# Designing a minibinder for a bacterial lipoyl-binding domain

Our target is a lipoyl-binding domain-containing protein from bacteria.

Target sequence: MAMESVPVVVPQMGVVEEFVLLEWLVNDGSTVSEGQPLASIETEKTELEVESPANGQLQVLRHPSPESIQIGEPLANIISGSQ

Starting minibinder: SNNNPIDADRVVLPVIIYKDGGVYLFLLLIWELKPDGSYEQLRKYREPAVGAKTAEEAVEYVLRLIKRLTRKAKEVTINIKIR

Predicted starting complex, target first:
Amino acid sequence: MAMESVPVVVPQMGVVEEFVLLEWLVNDGSTVSEGQPLASIETEKTELEVESPANGQLQVLRHPSPESIQIGEPLANIISGSQ
Amino acid sequence: SNNNPIDADRVVLPVIIYKDGGVYLFLLLIWELKPDGSYEQLRKYREPAVGAKTAEEAVEYVLRLIKRLTRKAKEVTINIKIR
Repeated sequence: MAMESVPVVVPQMGVVEEFVLLEWLVNDGSTVSEGQPLASIETEKTELEVESPANGQLQVLRHPSPESIQIGEPLANIISGSQ
Repeated sequence: SNNNPIDADRVVLPVIIYKDGGVYLFLLLIWELKPDGSYEQLRKYREPAVGAKTAEEAVEYVLRLIKRLTRKAKEVTINIKIR
């Protein structure tokens, strides 16, 4: 079985450099689809949802907290065994 | 907006005060710090600091709100950034 891993990141958004991870909307280990909302985040401008970049299983790397996270840091991986 | 007091023992409140279109606004996040060290997001405000004409007045506005919201808490941590 070939395994692929795609990181879940918040992409560059103009001048926004950091955000706060508010909540996971799906459980760690869940099967998710590309485009599915996974987490809510708060940026300086607004609250946004982070969507899955791929089909697969969610592997959470970071948990909700008051601490800011830099844009581009992985929040999770999407693991798939299909090609 | 929900103005009921927070019913949690240990709360952490990051605040960002910023100016947009000549108006002072604030982002207030309210987190519970649980006994196991994890965090849960309880409530959020993103609103104007009504009537504030300076950043200092906006801080005062938010602090009055926080005082009302956190009167039941045993420990309150407030972090304020002015942008």

Every structure and binding effect we discuss is predicted by computer, not measured at the bench.

## Arg46 to Glu

Applied to the starting binder, our first reference, Arg46 to Glu is predicted to be highly detrimental to binding. On the binder's third strand, Arg46 forms a salt bridge with the target's Glu42, hydrogen-bonds to the backbone of Thr43, Glu44 and Lys45, and rests against Lys45. With glutamate, no reliable bound arrangement emerges, probably because negative charge now faces an acidic patch.

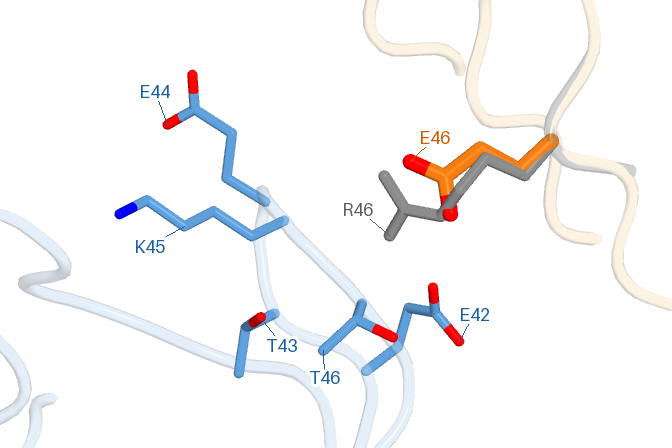
Arg46 to Glu, overlaid on the reference pose, with the old side chain gray, the new one orange and target residues Glu42 to Thr46 blue. Only one of the repeated predictions is pictured each time, with dashes for its possible hydrogen bonds; only those that persist from model to model count as bonds in the text.

## Arg46 to Trp

The predicted consequence of Arg46 to Trp is greatly weakened binding. Tryptophan lies against the target's Glu44 and Lys45, but the salt bridge and backbone hydrogen bonds disappear. Bulk seems a poor substitute for them.

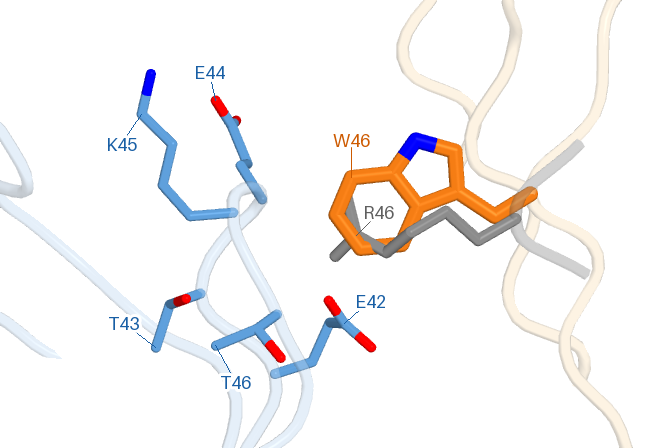
Arg46 to Trp, with target residues Glu42 to Thr46.

## Arg46 to Gln

There is reason to expect that Arg46 to Gln makes binding weaker. Glutamine keeps one backbone partner, the target's Glu44, which the binder's Leu27 now also touches. But a shorter, neutral side chain cannot form the salt bridge.

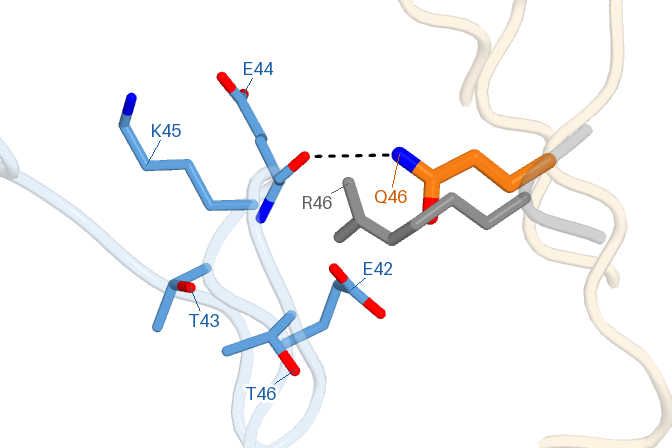
Arg46 to Gln, beside target residues Glu42 to Thr46.

## Trp31 to His

Trp31 to His leaves the binder's predicted hold much looser than the reference's. From the second strand, Trp31 covers the target's Val20, Leu22, Pro64, Ser65 and Pro66. Histidine reaches only Ser65 and Pro66, and is probably too small and polar for this largely hydrophobic surface.

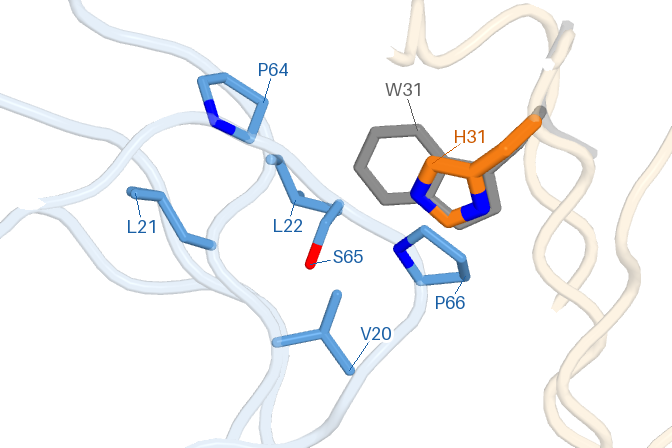
Trp31 to His, with target residues Val20 to Leu22 and Pro64 to Pro66.

## Trp31 to Asn

In this binder, Trp31 to Asn is predicted to be very harmful to binding. The model finds no convincing way to dock it, so we have no new contacts to read. Presumably a small amide cannot replace a broad ring over valine and proline.

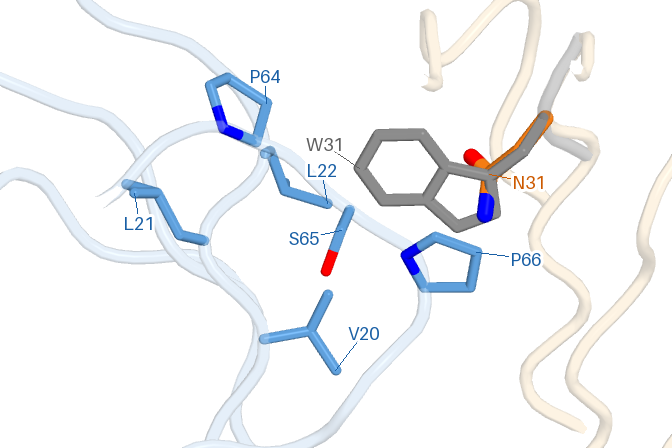
Trp31 to Asn, overlaid on the reference pose, near target residues Val20 to Leu22 and Pro64 to Pro66.

## Arg46 to Met

For Arg46 to Met, the computed consequence is weakened binding. Methionine touches the target's Glu44, as Leu27 of the binder now does, but makes none of arginine's polar contacts. Length and flexibility are apparently not enough.

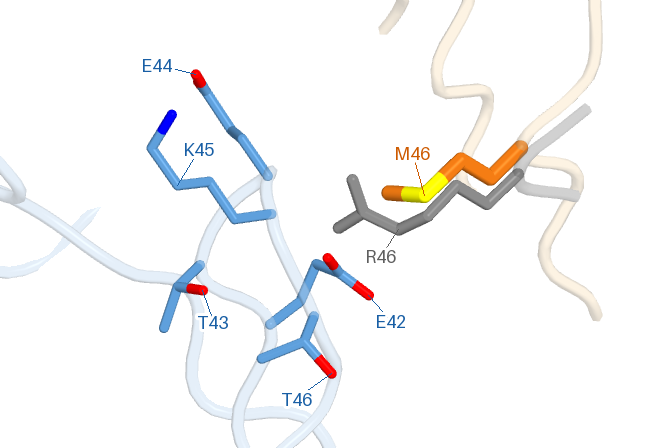
Arg46 to Met, with target residues Glu42 to Thr46.

## Pro14 to Phe

We can expect Pro14 to Phe to make binding weaker. Pro14, on the first strand, sits against the target's Pro66, whereas phenylalanine meets Val20 instead. Meanwhile the binder's Leu29 gains contact with the target's Glu42, and its Lys44 stops packing there. The large ring may disturb the fit.

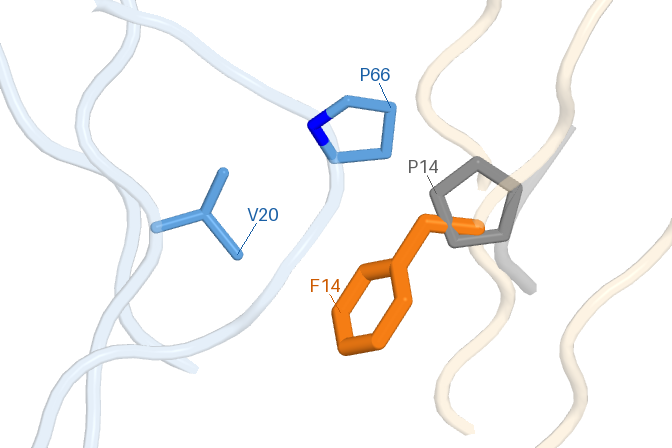
Pro14 to Phe, with the target's Val20 and Pro66.

## Arg46 to Gly

Arg46 to Gly loosens the modelled hold relative to the reference. Glycine makes no lasting contact with the target. Notice that having no side chain costs less than glutamate or tryptophan does, which suggests that those two add penalties of their own.

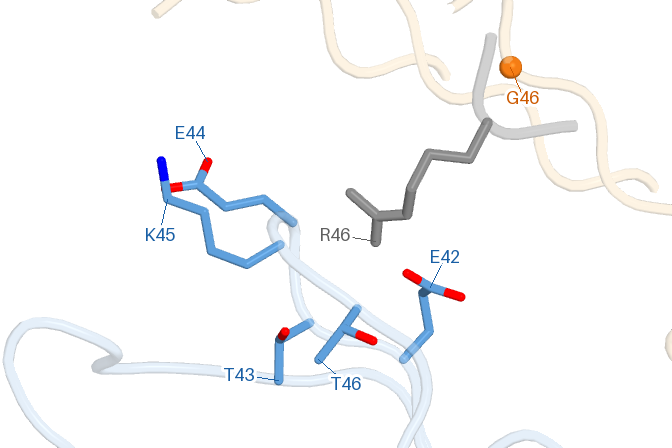
Arg46 to Gly, beside target residues Glu42 to Thr46.

## Trp31 to Phe

Applied to this binder, Trp31 to Phe is predicted to benefit binding. Phenylalanine retains the target's Val20, Ser65 and Pro66 while giving up Leu22 and Pro64, so the contacts alone don't explain the gain. Set beside histidine and asparagine, it suggests that a hydrophobic ring matters more than maximum coverage. This design becomes the reference.

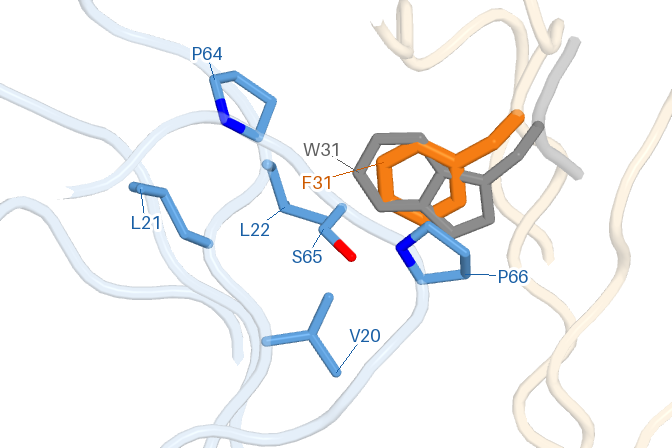
Trp31 to Phe, with target residues Val20 to Leu22 and Pro64 to Pro66.

## Asp20 to Glu

The predicted consequence of Asp20 to Glu is essentially preserved binding. Neither side chain at this first-strand position of the binder steadily engages the target, and the charge is unchanged. We keep aspartate.

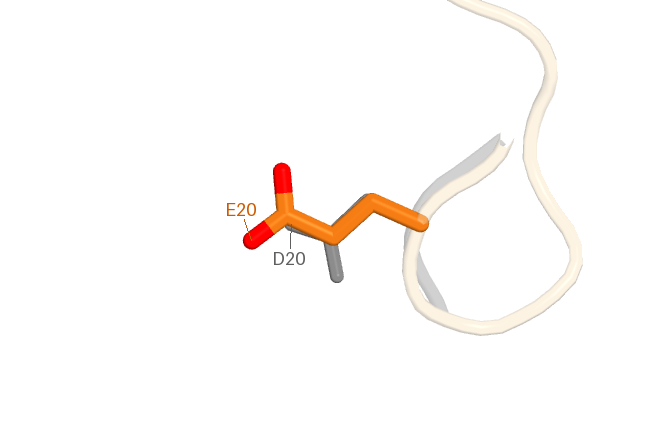
Asp20 to Glu, with no target residue near enough to draw.

## Tyr24 to Trp

There is reason to expect that Tyr24 to Trp makes binding neither appreciably stronger nor weaker. Here on the second strand, neither ring stays in contact with the target, so the extra surface likely goes unused. Tyrosine stays.

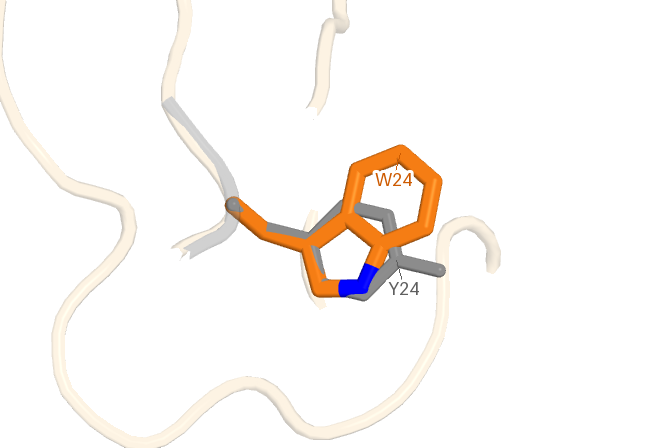
Tyr24 to Trp, with no target residue close enough to show.

## Gln41 to Phe

Gln41 to Phe leaves the predicted hold tighter than the reference's. Both residues, on the binder's third strand, lie against the target's Leu22. The partner is the same, but a nonpolar ring plausibly suits leucine better than an amide does. Recall, too, that Phe31 no longer covers this leucine. The reference now carries both Phe31 and Phe41.

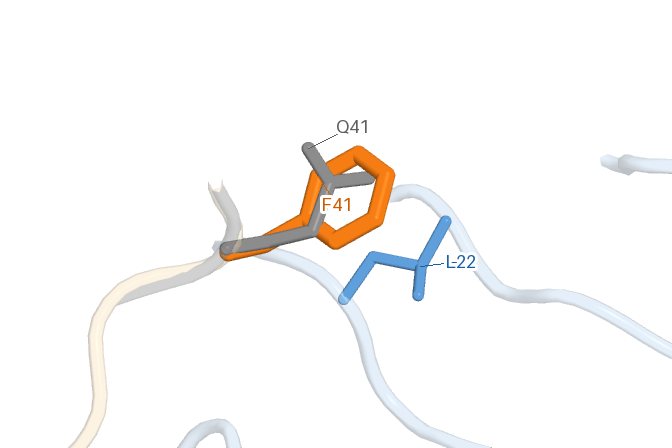
Gln41 to Phe, with the target's Leu22.

## Arg83 to His

In this binder, Arg83 to His is predicted to be roughly neutral for binding. The C-terminal arginine forms salt bridges with the target's Glu18 and Glu44. Histidine loses both, but hydrogen-bonds to Glu44 and nestles against it, which may compensate. We keep arginine.

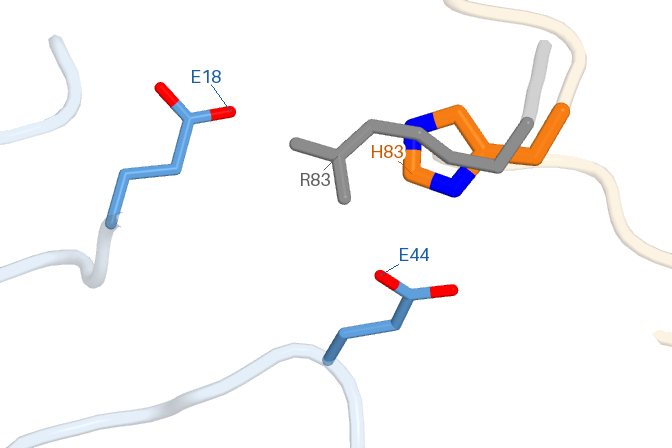
Arg83 to His, with the target's Glu18 and Glu44.

## Tyr39 to Ile

Tyr39 to Ile has weakened binding as its computed consequence. Both side chains touch the target's Ser65 and Pro66 from the third strand, so the list of partners offers no explanation. Perhaps a flat ring fits against proline better than a branched chain does. Tyrosine remains.

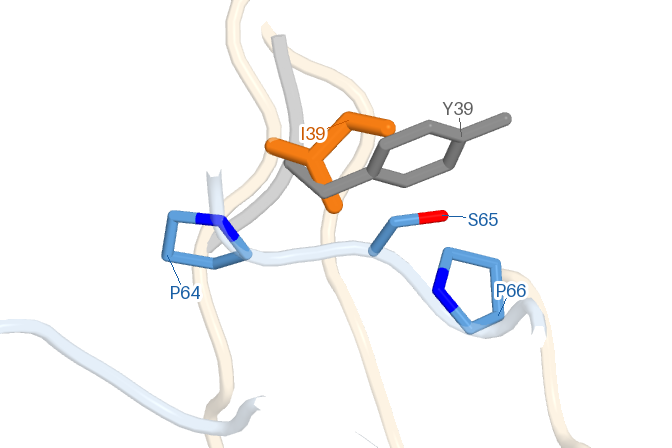
Tyr39 to Ile, with the target's Pro64, Ser65 and Pro66.

## Lys44 to Gln

We have reason to expect weaker binding from Lys44 to Gln. The binder's Lys44, also on the third strand, forms salt bridges with the target's Glu42 and Glu47. Glutamine manages only a hydrogen bond to Glu47, so positive charge appears to matter here. Lysine stays.

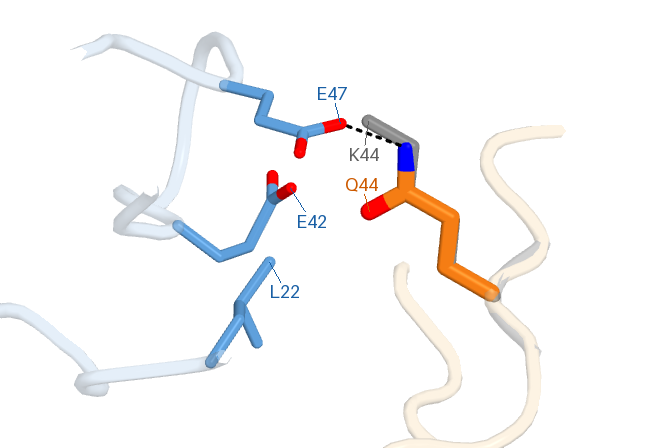
Lys44 to Gln, with the target's Leu22, Glu42 and Glu47.

## Pro14 to Leu

Pro14 to Leu leaves the modelled hold about where the reference has it. Leucine merely grazes the target's Val20 and Pro66. Close contact with Pro66 therefore seems dispensable at this position, and phenylalanine's trouble may have been its size or rigidity. We keep proline.

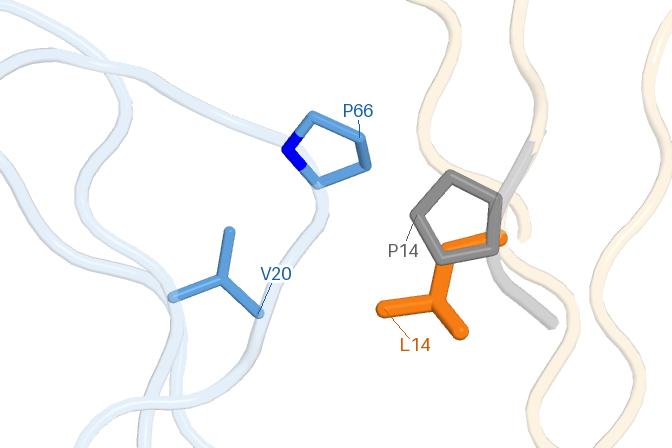
Pro14 to Leu, with the target's Val20 and Pro66.

## What this target wants from a binder

Our best design carries two mutations, Trp31 to Phe and Gln41 to Phe. It is predicted to bind far better than the starting binder, through a confidently modelled interface.

Final sequence: SNNNPIDADRVVLPVIIYKDGGVYLFLLLIFELKPDGSYEFLRKYREPAVGAKTAEEAVEYVLRLIKRLTRKAKEVTINIKIR

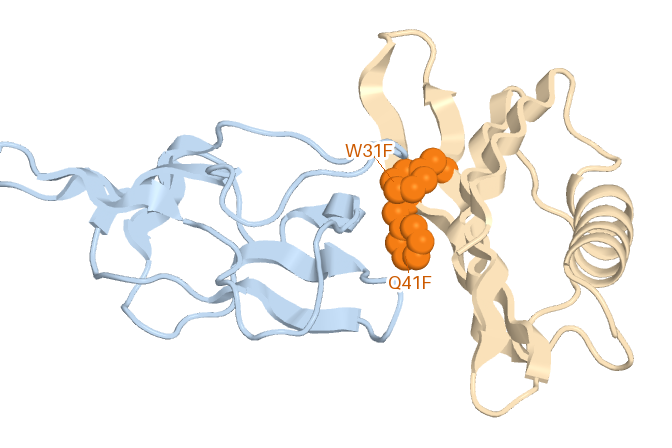
The final complex, with the target pale blue, the binder pale orange and the mutated side chains as orange spheres.

The predictions favor two kinds of chemistry. Over the target's Val20, Leu22, Ser65 and Pro66, they favor aromatic side chains: phenylalanine at binder positions 31 and 41, and tyrosine at 39. The binder's Val12, Pro14 and Leu29 complete that nonpolar face.

Opposite the target's Glu42 and Glu47, they favor positive charge: lysine at binder position 44, and arginine at 46, where it also hydrogen-bonds to the neighboring loop's backbone and outperforms every replacement tried. The binder's Lys81 and Arg83 pair with further glutamates, though 83 accepts histidine and 81 is untested.

They argue against smaller polar residues at 31, phenylalanine at 14, isoleucine at 39, and removing the charge at 44 or 46. At 46, above all, they warn against an acid or a bulky ring.